Nanobody recognition of a PurS subunit: a study in successive swaps

The target is PurS, a subunit of phosphoribosylformylglycinamidine synthase from the Terrabacteria group; the sequence used here may be one domain of the protein. PurS works with partner proteins in the synthesis of purines. The binder is a nanobody, a single antibody domain that meets its target mainly through three loops, the CDRs. Every structure and outcome below is computed, and none of the predicted effects on binding has been tested at the bench.

Sequence of the target: MEETFSVRVDVMLRQEINDPQGLAIANGLRELGYHEVSKVRAGKRIDLQLRAENAEDAITKADSMASSLLANLVIEDYSITLI

Sequence of the starting nanobody: QVQLVESGGGPVEAGGSLRLSCAASGRTDSIYLVAWFRQAPGKEREFLSVLFWKTGYTSIADSVKGRFTMSRDPAKITVYLQMNGLKPEDTAVYYCAAQQGERVYSPRRARLYDDWGQGTQVTVSS

Residues are numbered sequentially along each chain shown. The site on the target combines a helical face, with Glu56, Asp57, Ile59, Thr60, Asp63 and Ser64, and a strand running from Asp77 to Thr81. Loop residues Arg14, Glu16, Asn54 and Leu73 lie around them. The site is therefore mixed: acidic side chains stand close to apolar ones, and the strand offers backbone for hydrogen bonding. In the starting model, the binder's CDR2 lies over the helical face, while its long CDR3 reaches both the helix and the strand. Each variant below changes two binder residues and is compared with the template, the best design so far.

The first variant carries R103K and L112G, both in CDR3. It is predicted to bind worse, so the template stays as it is. In the template, Arg103 only grazes the target's Ile80 and Thr81, and Leu112 lies lightly against Asp77 and Tyr78. Lys103 forms a salt bridge with target Asp10 and packs on Ser79, but Gly112 makes no steady contact. Binder Phe52 and Ser59 also lose their packing on target Thr60. Glycine has no side chain to offer, which may contribute to the loss, though the pair cannot be separated.

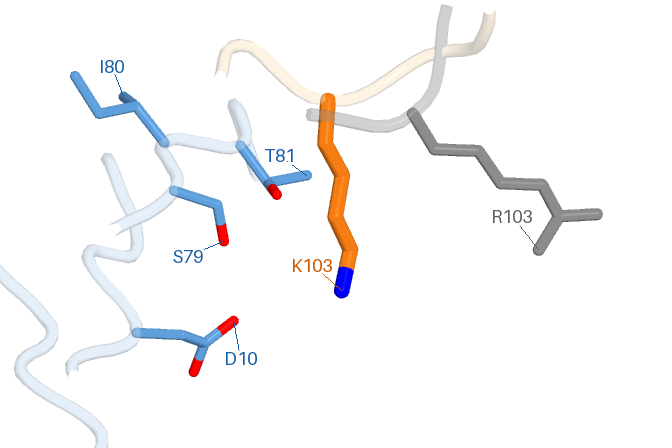
Close-up of R103K, with the old side chain in gray, the new one in orange and target residues Asp10, Ser79, Ile80 and Thr81 in blue. These views use one predicted model apiece and draw its polar contacts as dashes; only those that persist from model to model count as bonds in the text.

Next come F52W and Y57R, both in CDR2. This variant comes out behind in the prediction, and the template is kept. Phe52 packs on the target's Glu56, Ile59 and Thr60; Trp52 keeps the first two but not Thr60. Tyr57 packs on target Asn54, Glu56 and Asp57, whereas Arg57 gives up Asp57 and gains a salt bridge with Glu56. The new charge pairing does not rescue the design. Tryptophan's extra bulk may fit this helical face less well than phenylalanine, although either swap could be responsible.

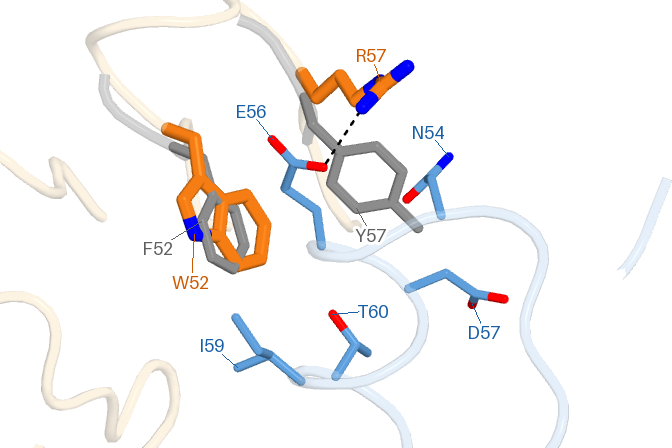
Close-up of F52W and Y57R beside target residues Asn54, Glu56, Asp57, Ile59 and Thr60.

The following variant combines F52D in CDR2 with Y105E in CDR3. It is predicted to bind far worse, and neither swap is kept. The template's Phe52 covers Glu56, Ile59 and Thr60 on the target, while Tyr105 packs on Ile59 and Ile80 and pairs backbone to backbone with Ile80. With both replaced by acids, the model settles on no clear binding arrangement. A likely reason is that negative charge is poorly placed beside target Glu56 and against the isoleucines.

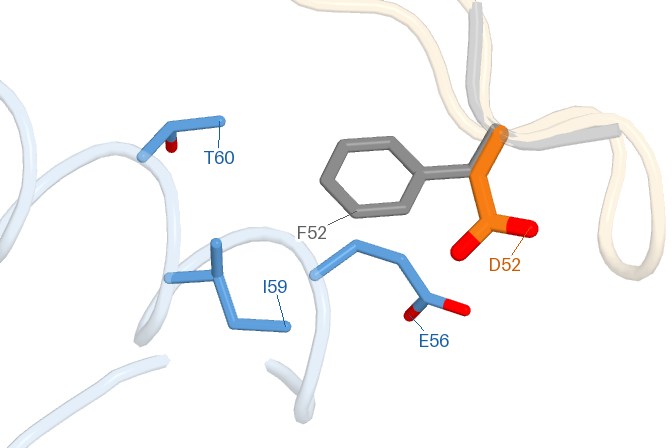
Close-up of F52D, with the variant laid onto the earlier design's pose, near target residues Glu56, Ile59 and Thr60.

T55I and Y105N form the next pair. Binding is predicted to be greatly diminished, and the template remains unchanged. Thr55, in CDR2, packs on target Glu56 and hydrogen-bonds to it; isoleucine's side chain cannot form that bond. Tyr105 again gives up its place against target Ile59 and Ile80, this time to a small polar residue. No trustworthy pose emerges, so the new contacts cannot be read. The loss of aromatic surface at position 105 may weigh here, but the hydrogen bond at 55 is lost as well.

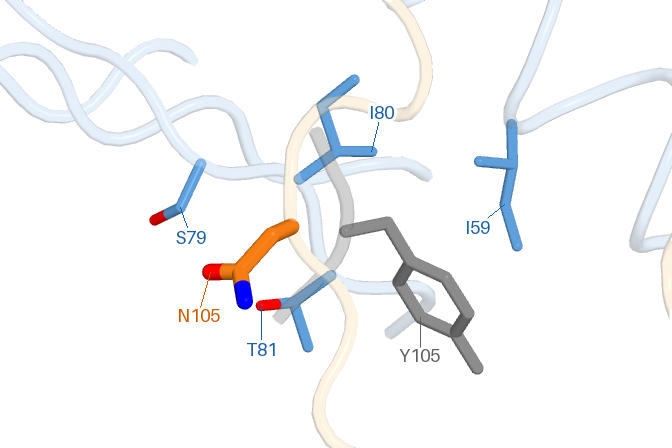
Close-up of Y105N beside target residues Ile59, Ser79, Ile80 and Thr81.

In the next variant, V104N and L112R change two CDR3 residues. The prediction is essentially level with the template, which is retained. Val104 has only light contact with the target's Ser79, Ile80 and Thr81, and Leu112 with Asp77 and Tyr78. Asn104 gains a hydrogen bond to target Ser79, and the side chain of Arg112 gains one to the backbone of Tyr78. These additions bring no predicted advantage, perhaps because they merely offset the apolar contact given up.

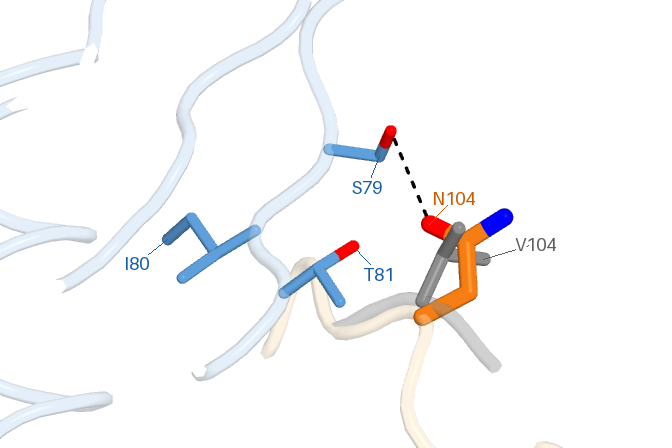
Close-up of V104N beside target residues Ser79, Ile80 and Thr81.

R103K appears again, now with R109K. The variant is predicted to bind worse, and the template carries on without it. Lys103 touches target Ile80 and Thr81 as lightly as Arg103 did. At position 109, arginine packs on target Leu73 and Tyr78; lysine stays on Tyr78, reaches Asp77 and forms a salt bridge there, but leaves Leu73. Binder Arg111 also loses its packing on target Arg14. Lysine keeps the charge but lacks arginine's broad, flat end group, which may explain the poorer cover over Leu73.

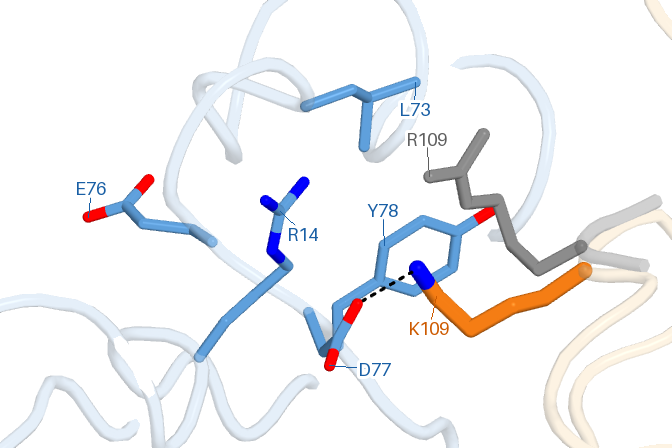
Close-up of R109K beside target residues Arg14, Leu73, Glu76, Asp77 and Tyr78.

F52L in CDR2 and S106H in CDR3 come next. Together they are predicted to diminish binding, so the template keeps Phe52 and Ser106. Leu52 packs only on target Glu56, without the reach to Ile59 and Thr60 that phenylalanine has. The side chain of Ser106 hydrogen-bonds to the backbone of target Tyr78; His106 packs on Ser79 instead. The whole pose shifts: binder Lys54 gains a salt bridge with target Glu56, while Thr55 loses its hydrogen bond to that residue. Leucine lacks an aromatic ring, a possible cause of the thinner contact at 52, but the shift blurs any finer reading.

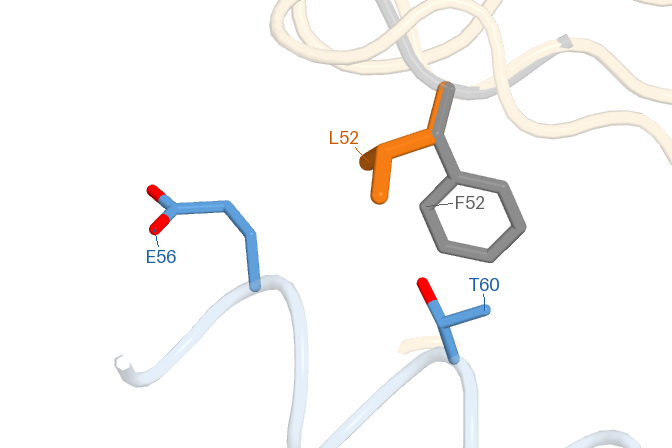
Close-up of F52L, with the old binder laid onto the new pose, near target residues Glu56 and Thr60.

The next variant pairs Y105R with R108Q in CDR3. It falls far behind in the prediction, and the template is untouched. Tyr105 fills its place against target Ile59 and Ile80, while Arg108 makes a salt bridge with Asp63, packs on Asp63 and Ser64, and hydrogen-bonds to Asp63 through its backbone. After the swaps, the model finds no convincing way for the two proteins to meet. Setting a charged arginine against two isoleucines is a plausible part of the trouble; the share due to Gln108 is unknown.

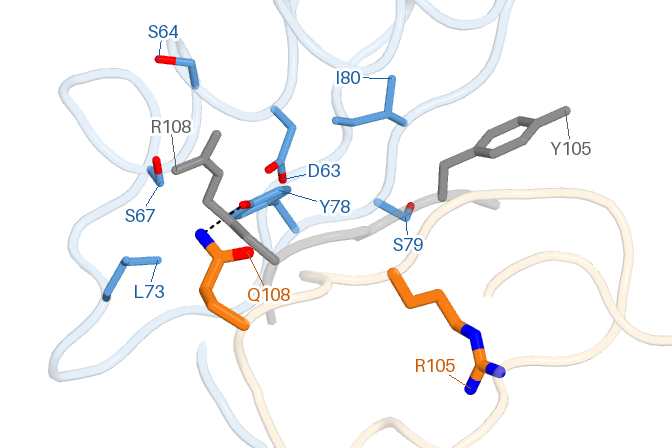
Close-up of Y105R and R108Q beside target residues Asp63, Ser64, Ser67, Leu73, Tyr78, Ser79 and Ile80.

S59D and Y105W follow, one in CDR2 and one in CDR3. Binding is predicted to be far worse, and the template stands. Ser59 packs on target Thr60, and Tyr105 sits on Ile59 and Ile80. Here position 105 remains aromatic, yet the model still gives no dependable arrangement. Tryptophan is larger than tyrosine and lacks its hydroxyl group, so aromatic character alone may not be enough. The new acid at 59 could also contribute.

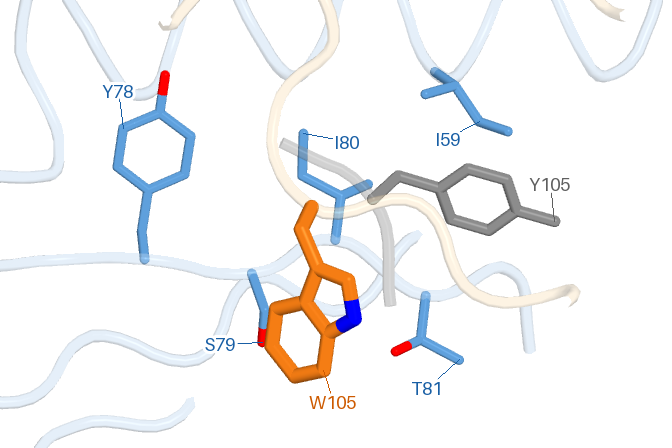
Close-up of Y105W beside target residues Ile59, Tyr78, Ser79, Ile80 and Thr81.

S106G and P107L alter neighboring CDR3 residues. This variant is predicted to bind better, and both swaps pass into the template. Gly106 gives up serine's hydrogen bond to the backbone of target Tyr78. Pro107 packs on target Ile59 and Asp63; Leu107 packs on Thr60 and Asp63 and adds a backbone hydrogen bond to Asp63. Nearby, binder Arg103 gains a hydrogen bond to target Ser79 and packs on Thr81, while Tyr105 gains packing on Ser79. Leucine is both apolar and more flexible than proline, which may help it settle at 107, though Gly106 may share the credit.

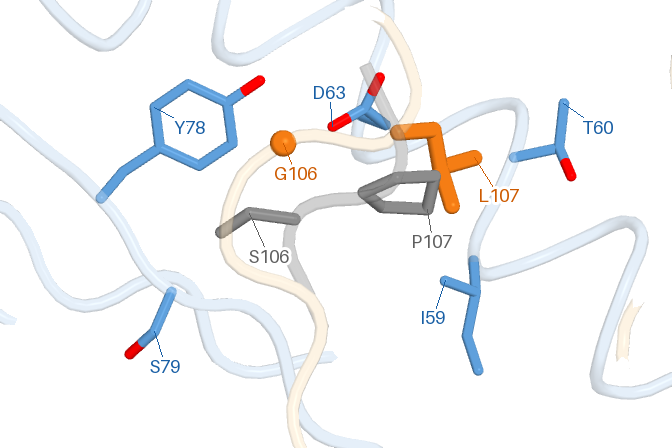
Close-up of S106G and P107L beside target residues Ile59, Thr60, Asp63, Tyr78 and Ser79.

On this new template, the next variant makes Y105R and R109G. It is predicted to bind far worse, so both residues revert. Tyr105 now packs on target Ser79, and Arg105 has only faint contact there and with Tyr78. Arg109 packs on target Leu73 and forms a salt bridge with Asp77; Gly109 holds neither. Binder Arg103 also loses its salt bridge with target Asp10. Removing the whole side chain at 109 leaves nothing to cover Leu73 or pair with Asp77, a likely cost alongside that of Arg105.

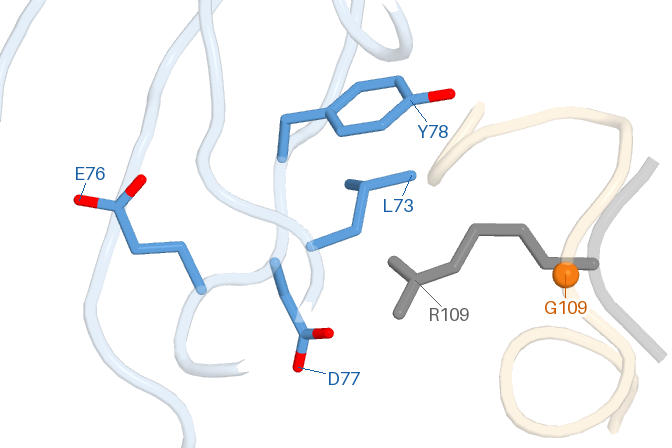
Close-up of R109G beside target residues Leu73, Glu76, Asp77 and Tyr78.

V104F and R109I make up the next variant. It is predicted to bind about as well as the template, which is not changed. Phe104 keeps what Val104 has: packing on target Ile59 and a backbone-to-backbone hydrogen bond with Ile80. Ile109 loses arginine's salt bridge with target Asp77 but still packs on Leu73 and adds Tyr78. Both new side chains are apolar, which may let them preserve contact with the apolar parts of the site and balance the lost charge pairing.

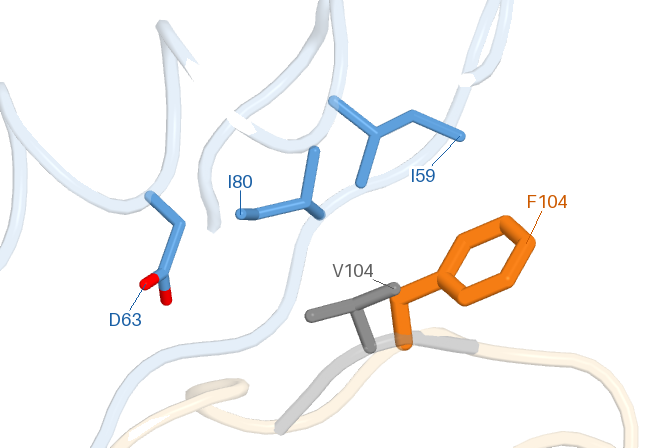
Close-up of V104F beside target residues Ile59, Asp63 and Ile80.

The next pair is S59Y in CDR2 and L107H in CDR3. The variant is predicted to bind far worse, and the template keeps serine and leucine. On paper the contacts look richer: Tyr59 packs on target Thr60, and His107 keeps leucine's contacts while adding a hydrogen bond to Asp63. Binder Tyr105 also regains target Ile59 and Ile80. Against this, Arg103 loses its contacts with Asp10, Ser79 and Thr81. These changes do not explain so large a drop.

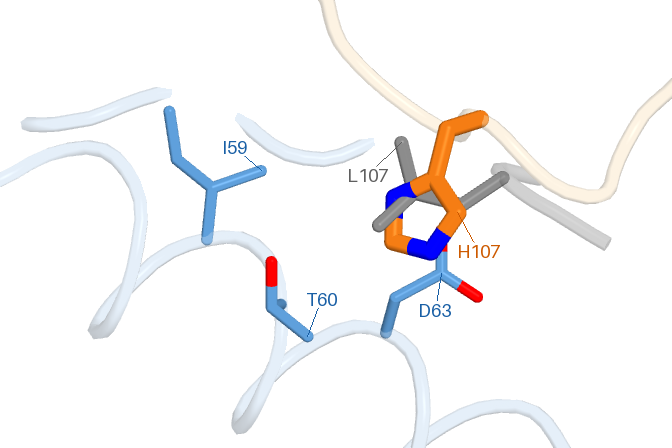
Close-up of L107H beside target residues Ile59, Thr60 and Asp63.

Y57E and L107T come together next. The prediction is far worse, and neither is carried forward. Tyr57 packs on target Asn54, Glu56 and Asp57 and hydrogen-bonds to Asp57, while Leu107 packs on Thr60 and Asp63. With the swaps, no reliable pose is found. Glutamate would bring negative charge close to two target acids, a probable source of repulsion, but the smaller, more polar Thr107 may also matter.

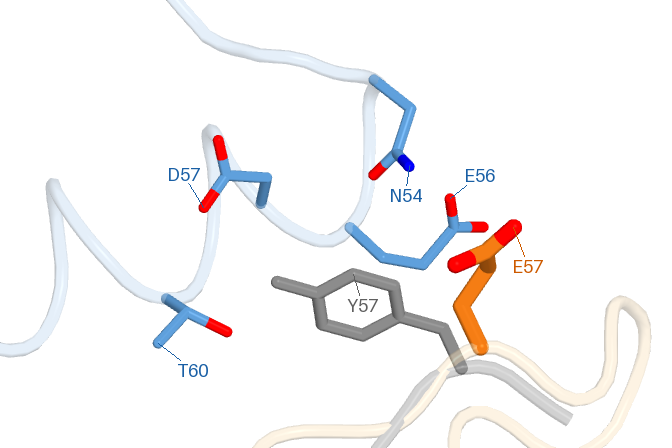
Close-up of Y57E beside target residues Asn54, Glu56, Asp57 and Thr60.

E102D and R103K are adjacent swaps in CDR3. This variant comes out ahead in the prediction, and both become part of the template. Neither Glu102 nor Asp102 makes steady contact with the target. Arg103 has a salt bridge with target Asp10, a hydrogen bond to Ser79 and packing on Thr81, whereas Lys103 only skims Ser79, Ile80 and Thr81. The visible contacts therefore thin out, and they do not account for the predicted gain.

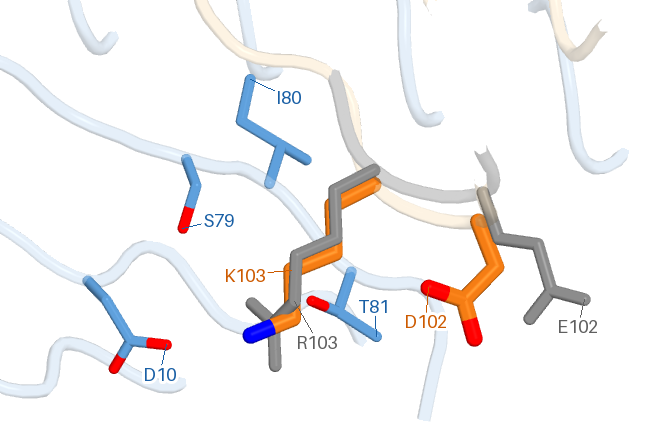
Close-up of E102D and R103K beside target residues Asp10, Ser79, Ile80 and Thr81.

The next variant has F52N and T55H, both in CDR2. Its binding is predicted to be far weaker, and the template is retained. Phe52 packs on target Glu56 and Ile59; Thr55 packs on Glu56 and hydrogen-bonds to it. Once both are replaced, the model no longer places the binder with any certainty. Asparagine is small and polar, so it probably cannot supply phenylalanine's apolar cover, but the effect of His55 cannot be told apart.

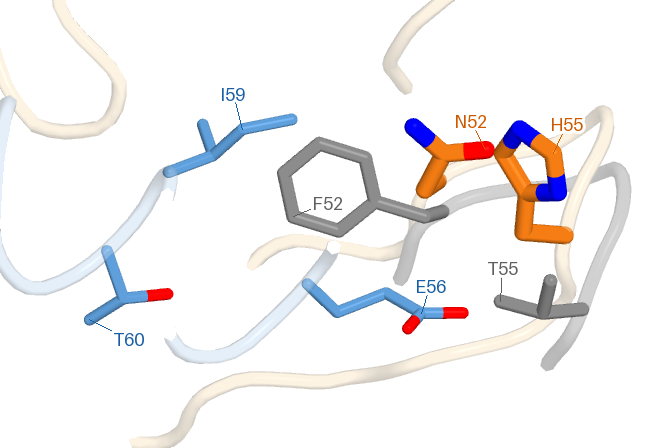
Close-up of F52N and T55H beside target residues Glu56, Ile59 and Thr60.

G106P and R108K change CDR3 on either side of Leu107. The variant is predicted to bind better, and both swaps are carried forward. Gly106 lies loosely near target Asp63 and Tyr78, while Pro106 packs on Tyr78. Arg108 has only a light touch on Asp63, and Lys108 has no steady contact. Elsewhere, binder Phe52 regains target Thr60 and Leu112 packs on Asp77, though Leu107 leaves Thr60. Proline's apolar ring may suit the aromatic surface of Tyr78, but the pair earns the result jointly.

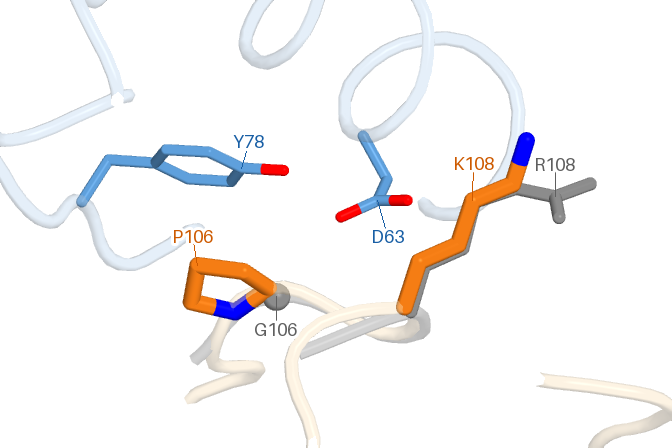
Close-up of G106P and R108K beside target residues Asp63 and Tyr78.

P106R and L107Y then alter the same stretch. This variant is predicted to bind far worse, and the template keeps proline and leucine. Arg106 packs on target Leu73, Asp77 and Tyr78 and forms a salt bridge with Asp77. Tyr107 packs on Thr60 and Asp63 but loses leucine's backbone hydrogen bond to Asp63. Meanwhile, binder Arg109 loses its packing on Leu73 and its side-chain hydrogen bond to that residue's backbone. The two arginines may be competing for one small patch, so that the new salt bridge comes at the expense of older contacts.

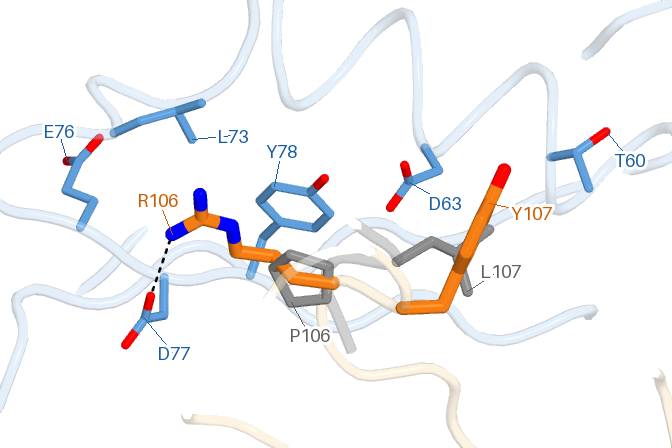
Close-up of P106R and L107Y beside target residues Thr60, Asp63, Leu73, Glu76, Asp77 and Tyr78.

The next variant joins V34M in CDR1 to D114K near the end of CDR3. It is predicted to boost binding, and both swaps enter the template. None of the four side chains, old or new, makes steady contact with the target. Binder Arg111 gains packing on target Arg14, while Arg109 moves away from that like charge and loses its hydrogen bond to the backbone of Leu73. These small rearrangements do not clearly explain the improvement.

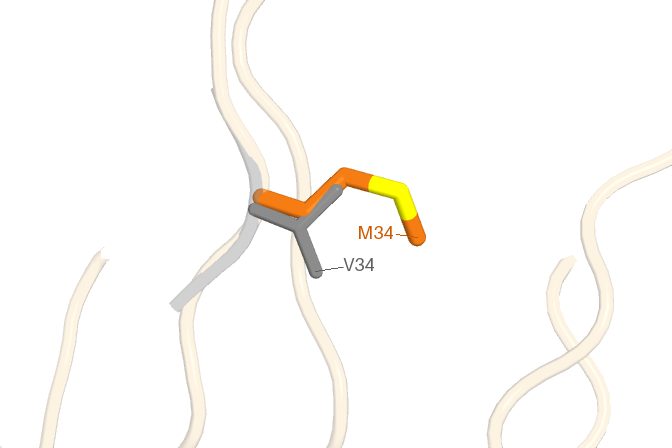
Close-up of V34M, where no target residue is close enough to be drawn.

This last template is the best design overall, and it is predicted to bind far better than the starting nanobody. It carries V34M, E102D, R103K, S106P, P107L, R108K and D114K.

Sequence of the final nanobody: QVQLVESGGGPVEAGGSLRLSCAASGRTDSIYLMAWFRQAPGKEREFLSVLFWKTGYTSIADSVKGRFTMSRDPAKITVYLQMNGLKPEDTAVYYCAAQQGDKVYPLKRARLYKDWGQGTQVTVSS

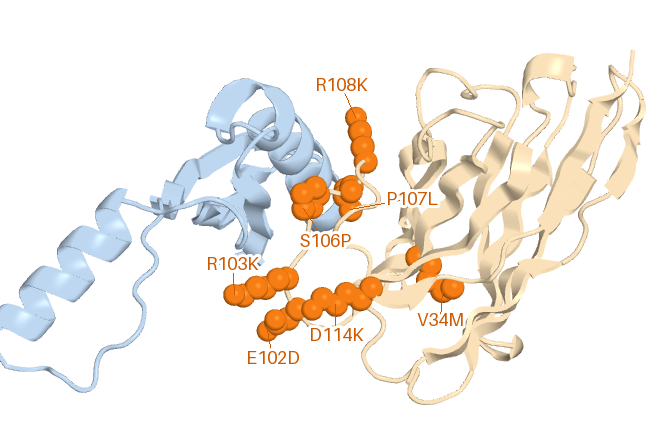
The whole final complex, with the target in pale blue, the binder in pale orange and the side chains that differ from the start shown as orange spheres.

What this target wants, as far as the predictions go, is an aromatic and apolar core with a few well-placed polar contacts. In CDR2, they favor Phe52 over the target's Glu56 and Ile59: tryptophan, leucine, aspartate and asparagine all appear in weaker variants, though always with a second swap. Thr55, hydrogen-bonded to Glu56, and Tyr57, beside Asn54, Glu56 and Asp57, are also best left alone on this evidence. An acid at 52 or 57 looks especially risky next to the target's own acids.

In CDR3, Tyr105 is the clearest position to protect. Glutamate, asparagine, arginine and tryptophan there all accompany large predicted losses, with different partners each time. Leucine is favored at 107, where histidine, threonine and tyrosine fall far behind, and proline at 106, against target Tyr78. Position 109 needs a side chain that covers Leu73: arginine does so, isoleucine seems tolerated, and glycine is best avoided. Position 104 accepts valine, asparagine or phenylalanine with little predicted change.

Charge calls for restraint. Arg111 pairs with target Glu16 and Asp77 in the final model, yet new salt bridges elsewhere often come with weaker predictions. Lys103 appears in both weaker and stronger variants, so its value depends on its surroundings. The gains that include positions 34, 102 and 114 arise without steady contact at those residues, and their cause remains open.